Interviewer: How does a nanobody grip exposed strands where greasy valines lie among polar side chains and backbone groups that water already satisfies?

Designer: That is the problem at this site on the chemotaxis protein CheW, from an unclassified Spirochaetota bacterium. Every structure and binding effect here is predicted, not measured.

Interviewer: The target sequence is: MLEEYNQDSAQYLSFYLAGKLFAFDVLKTREVLQYTNITPIPCTPPYVVGVLNLRGNVVTVMDLRVKFGLGDVSITDDTAIIIVEVNYEDEITVVGALVDGVKGVMRFEKDQIEPPPKIGMKLSADLINGIGKLDGNFVVMLNVDRVFSEEDLSFAKETLISHGEVFLDSASETVA

The starting nanobody is: EVQLVESGGGLVQAGGSLRLSCVASGIPIVLYELAWYRQPPGNERDWVATIHLNKIKYADSVKGRFTVSRDNAKNTLYLQMNSLEPEDTATYYCWDNENEIWGQGTLVTVSS

Numbering runs sequentially along each chain, without an antibody scheme. The starting design is the current lead. Rank V to I at position 30 plus Y to I at position 32, both in CDR1, against it.

Designer: The lead is predicted to bind more strongly. Its V30 rests against target E31, while Y32 hydrogen-bonds to target Q11 and lies against V105. The variant has no reliable placement. Isoleucine lacks tyrosine's ring and hydroxyl, a plausible cause, though either replacement could contribute.

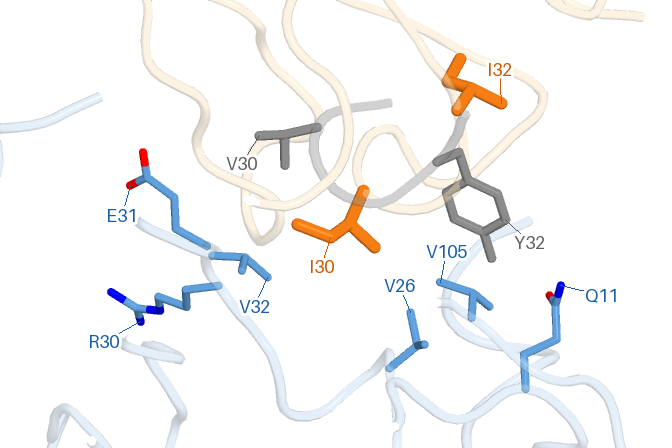
V to I at 30 and Y to I at 32 near target Q11, E31 and V105, with old side chains gray, new ones orange and target residues blue. Only one of the repeated predictions is pictured each time, with dashes for its possible hydrogen bonds; the text follows the consensus of the predictions, so the two can differ.

Interviewer: Suppose CDR2 acquires L to F at position 53 and N to K at position 54. Which way does binding move?

Designer: Probably nowhere; the prediction stays flat. The pose shifts, and phenylalanine keeps leucine's contacts with target V32 and V102 while reaching L13 and G104. Lysine, like asparagine, only grazes target Q34. The extra contact brings no evident gain, so the lead stays.

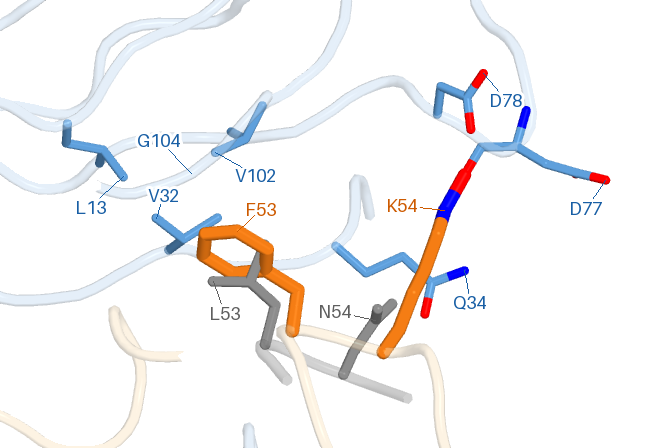
L to F at 53 and N to K at 54, with target L13, V32, Q34 and V102.

Interviewer: I'm considering ordering P to K at position 28 with N to T at position 54. Better or worse?

Designer: Far better, as predicted. In CDR1, proline's contact with target V26 gives way to a hydrogen bond from K28 to the backbone of target T29. Threonine settles against target L33 and Q34, and in the shifted pose binder K55 forms a salt bridge with target D78. Both loops may be better seated, but I can't divide the credit. This becomes the lead.

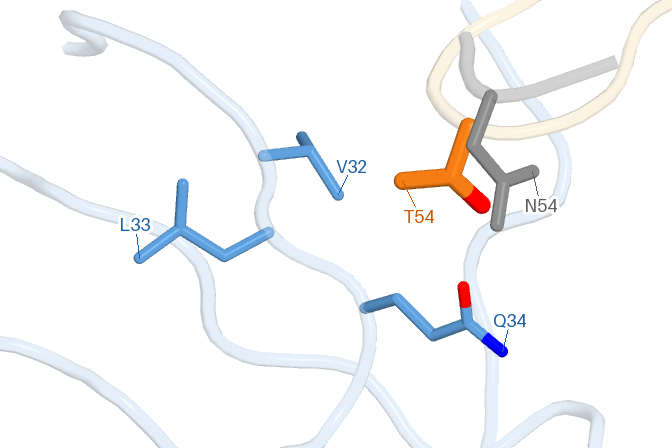
N to T at 54, beside target V32, L33 and Q34.

Interviewer: How does Y to W at position 32 rank against the current lead?

Designer: The lead's modelled binding is far stronger. Tryptophan still touches target Q11 and V105 but loses the hydrogen bond to Q11. In CDR3, E98 also loses target V105, and N99 its bond to Q11. I infer that the larger ring, lacking a hydroxyl, unsettles the whole cluster.

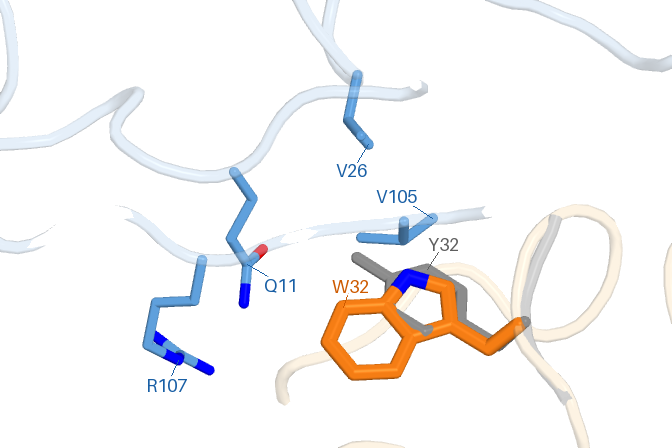
Y to W at 32, with target Q11, V26, V105 and R107.

Interviewer: If the lead takes L to Q at position 31 and Y to D at position 32, where does binding go?

Designer: Sharply downward, the prediction says. Binder L31 normally lies against target T29 and E31, but no dependable pose emerges here. Putting polar groups in place of both leucine and the ring probably strips away nonpolar surface that seats CDR1.

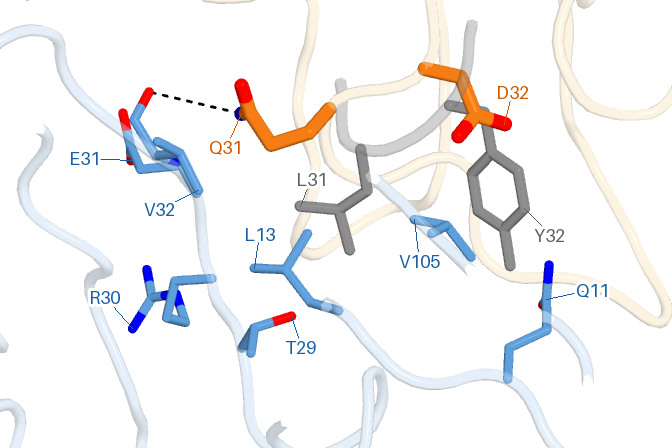
L to Q at 31 and Y to D at 32, near target Q11, T29, E31 and V105.

Interviewer: Would Y to N at position 32 with N to S at position 99 be a better or worse order?

Designer: Far worse, by prediction. Both original residues hydrogen-bond to target Q11, and the variant can't be placed with confidence. Asparagine and serine can form such bonds too, but each is shorter than what it replaces and may not reach.

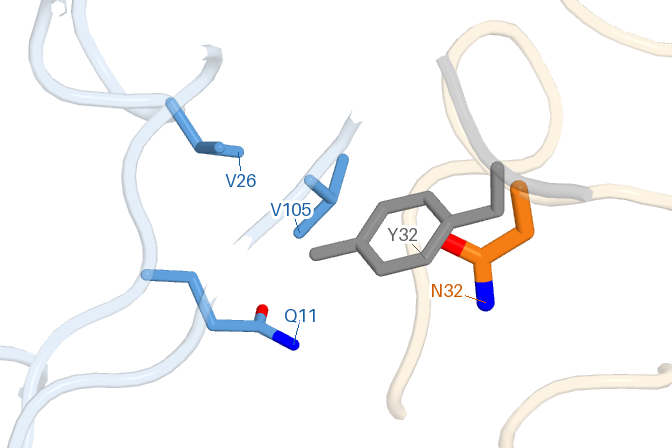
Y to N at 32, with target Q11, V26 and V105.

Interviewer: Rank T to Q at position 54 plus K to R at position 55 against the lead.

Designer: They look equivalent in predicted binding. Glutamine only brushes target V32, L33 and Q34, and arginine drops the salt bridge to D78. Meanwhile binder E98 gains a hydrogen bond to the backbone of target R107. The changes may offset each other, and the bridge seems dispensable. Neither replacement is kept.

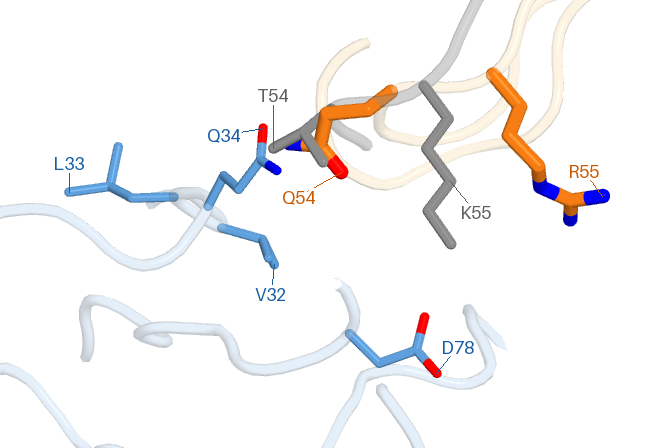
T to Q at 54 and K to R at 55, with target V32, L33, Q34 and D78.

Interviewer: Imagine I to V at position 29 and T to H at position 54. Which direction?

Designer: Upward, most likely. Neither residue at 29, in CDR1, keeps a lasting contact with the target. Histidine stays against target Q34 and adds hydrogen bonds to the backbone of V32 and Q34; its ring nitrogens suit an exposed strand edge. Binder Y32 also reaches target V26, while E98 touches M106 and bonds to the R107 backbone. Histidine is the likelier cause, though it isn't isolated. Both replacements enter the lead.

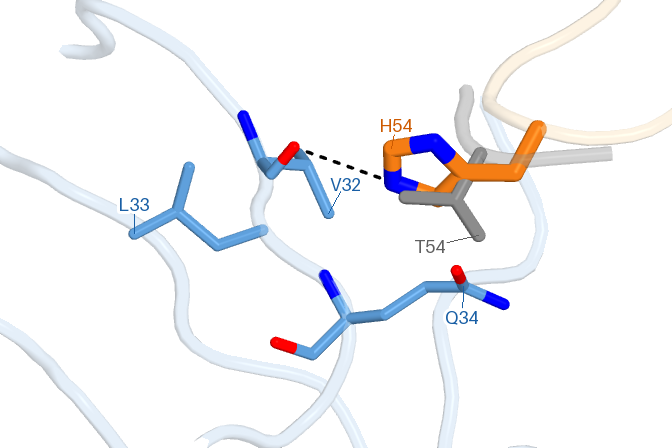
T to H at 54, beside target V32, L33 and Q34.

Interviewer: Should I expect better or worse from L to N at position 31 with H to T at position 54?

Designer: Expect far weaker binding. The lead's leucine contacts with target T29 and E31 and its histidine backbone bonds give way to an uncertain pose. Threonine at 54 sits comfortably in an earlier lead, so I suspect chiefly the shorter, polar residue at 31.

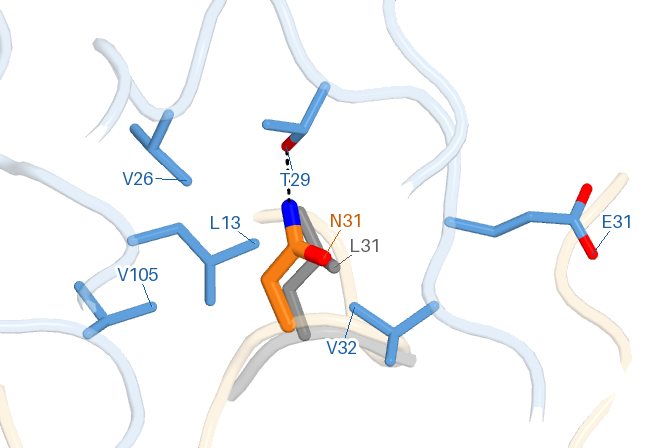
L to N at 31, near target T29, E31 and V32.

Interviewer: Which binds more strongly, the lead or a variant with K to V at position 28 and L to S at position 53?

Designer: The lead, by a wide predicted margin. The variant finds no convincing pose. Valine's side chain can't hydrogen-bond to the target T29 backbone, and serine offers little to cover target V32 and V102. Either loss could matter.

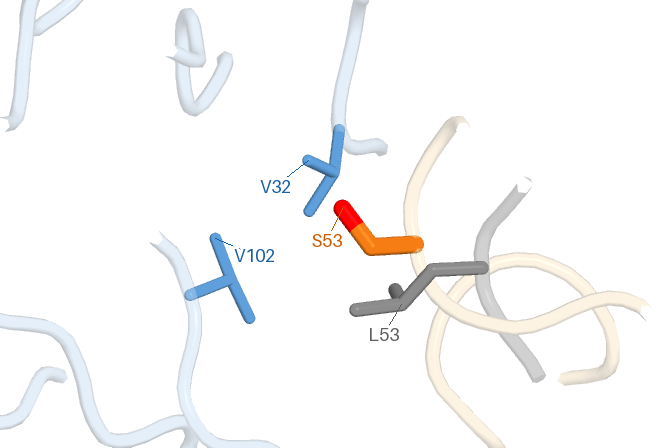
L to S at 53, with target V32 and V102.

Interviewer: What if the lead acquires V to Y at position 30?

Designer: Predicted binding falls steeply. Tyrosine touches target E31 just as valine does, but binder Y32 loses target V26, and H54 loses its bond to the target V32 backbone. The bulky ring seems to nudge both loops out of position.

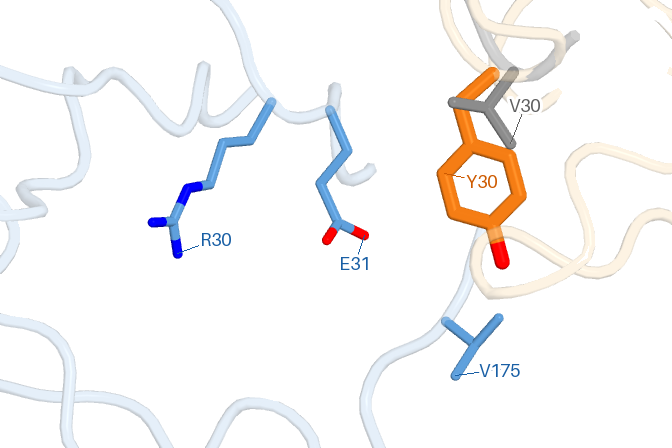
V to Y at 30, with target R30, E31 and V175.

Interviewer: I'm weighing an order for E to I at position 98, in CDR3. Better or worse?

Designer: Better; predicted binding improves. Glutamate touches target V105 and M106 and bonds to the R107 backbone, whereas isoleucine keeps only V105, so the contacts alone don't explain it. Perhaps a nonpolar side chain beside that valine avoids the cost of pulling water from a charge. This is the new lead.

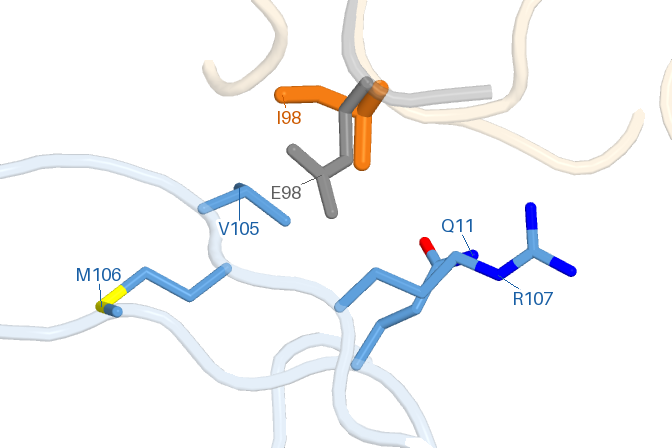
E to I at 98, with target Q11, V105, M106 and R107.

Interviewer: Rank Y to R at position 32 against the current lead.

Designer: The lead is predicted to be far stronger. Tyrosine bonds to target Q11 and nestles against V26 and V105, while the arginine variant has no trustworthy placement. Arginine has length and hydrogen-bond donors, but a flexible, charged chain probably suits those valines poorly.

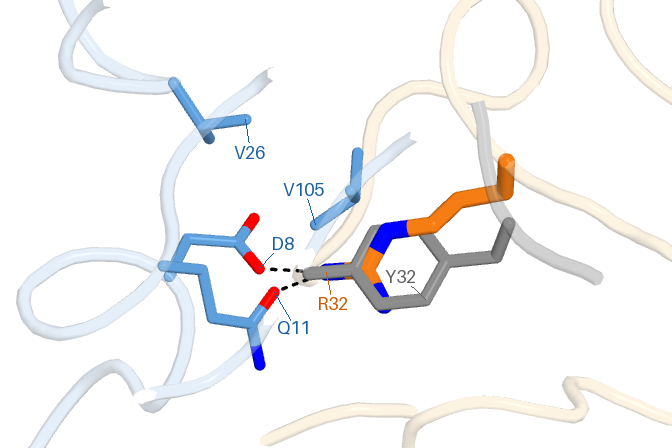
Y to R at 32, with target D8, Q11, V26 and V105.

Interviewer: With L to T at position 31 and N to Q at position 99, which way does binding move?

Designer: Far downward, in the prediction, and the pose is again unresolved. Threonine may cover target T29 and E31 less well than leucine, and glutamine's extra length may misplace the amide that bonds to Q11. I can't separate the two.

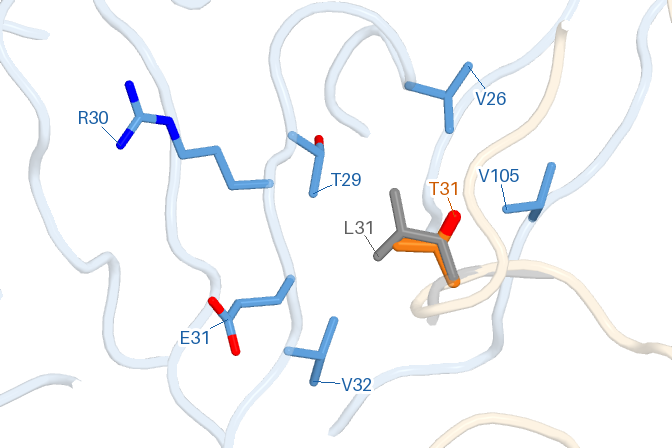
L to T at 31, with the variant laid onto the earlier design's pose, near target T29, E31 and V32.

Interviewer: Would ordering I to L at position 98 get me better or worse binding?

Designer: Neither; it's predicted to be about the same. Leucine keeps target V105 and also touches R107, and binder N99 gains a hydrogen bond to R107. Nonpolar character seems to count for more here than branching. Isoleucine stays.

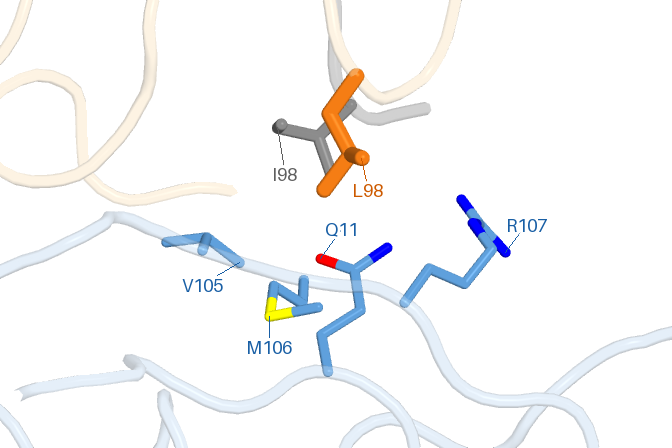
I to L at 98, with target Q11, V105, M106 and R107.

Interviewer: Which design comes out best overall?

Designer: The one carrying P to K at position 28, I to V at position 29, N to H at position 54 and E to I at position 98. Its interface is modelled with confidence, and it is predicted to bind far better than the start.

Its sequence is: EVQLVESGGGLVQAGGSLRLSCVASGIKVVLYELAWYRQPPGNERDWVATIHLHKIKYADSVKGRFTVSRDNAKNTLYLQMNSLEPEDTATYYCWDNINEIWGQGTLVTVSS

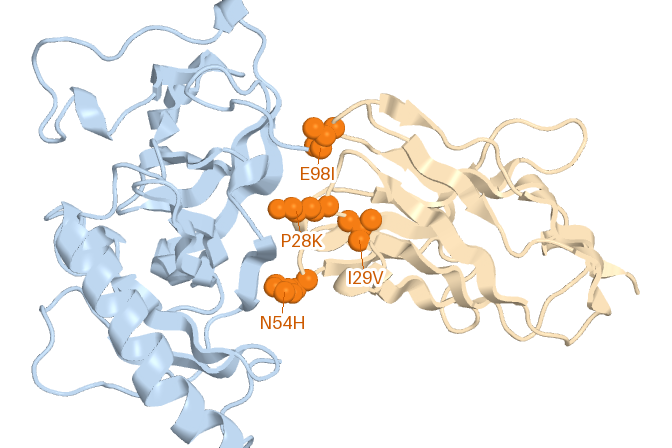
The whole final complex, target pale blue and binder pale orange, with side chains that differ from the start as orange spheres.

Interviewer: What does this target want from a binder?

Designer: The predictions favor tyrosine at binder position 32, its ring against target V26 and V105 and its hydroxyl available to Q11, with N99 bonding to that same glutamine. They favor a small V30 and a nonpolar L31 against target E31, leucine or perhaps phenylalanine at 53 over target V32 and V102, and isoleucine or leucine at 98 beside V105. K28 and H54 add hydrogen bonds to the target's backbone, though each arrives with another replacement.

They argue against replacing Y32 or putting a bulky ring at 30. Polar residues at 31, serine at 53 and changes at 99 also look risky, on evidence from paired replacements only. Extra contacts alone don't reliably improve predicted binding; what seems to count is chemistry that suits each patch without disturbing its neighbors.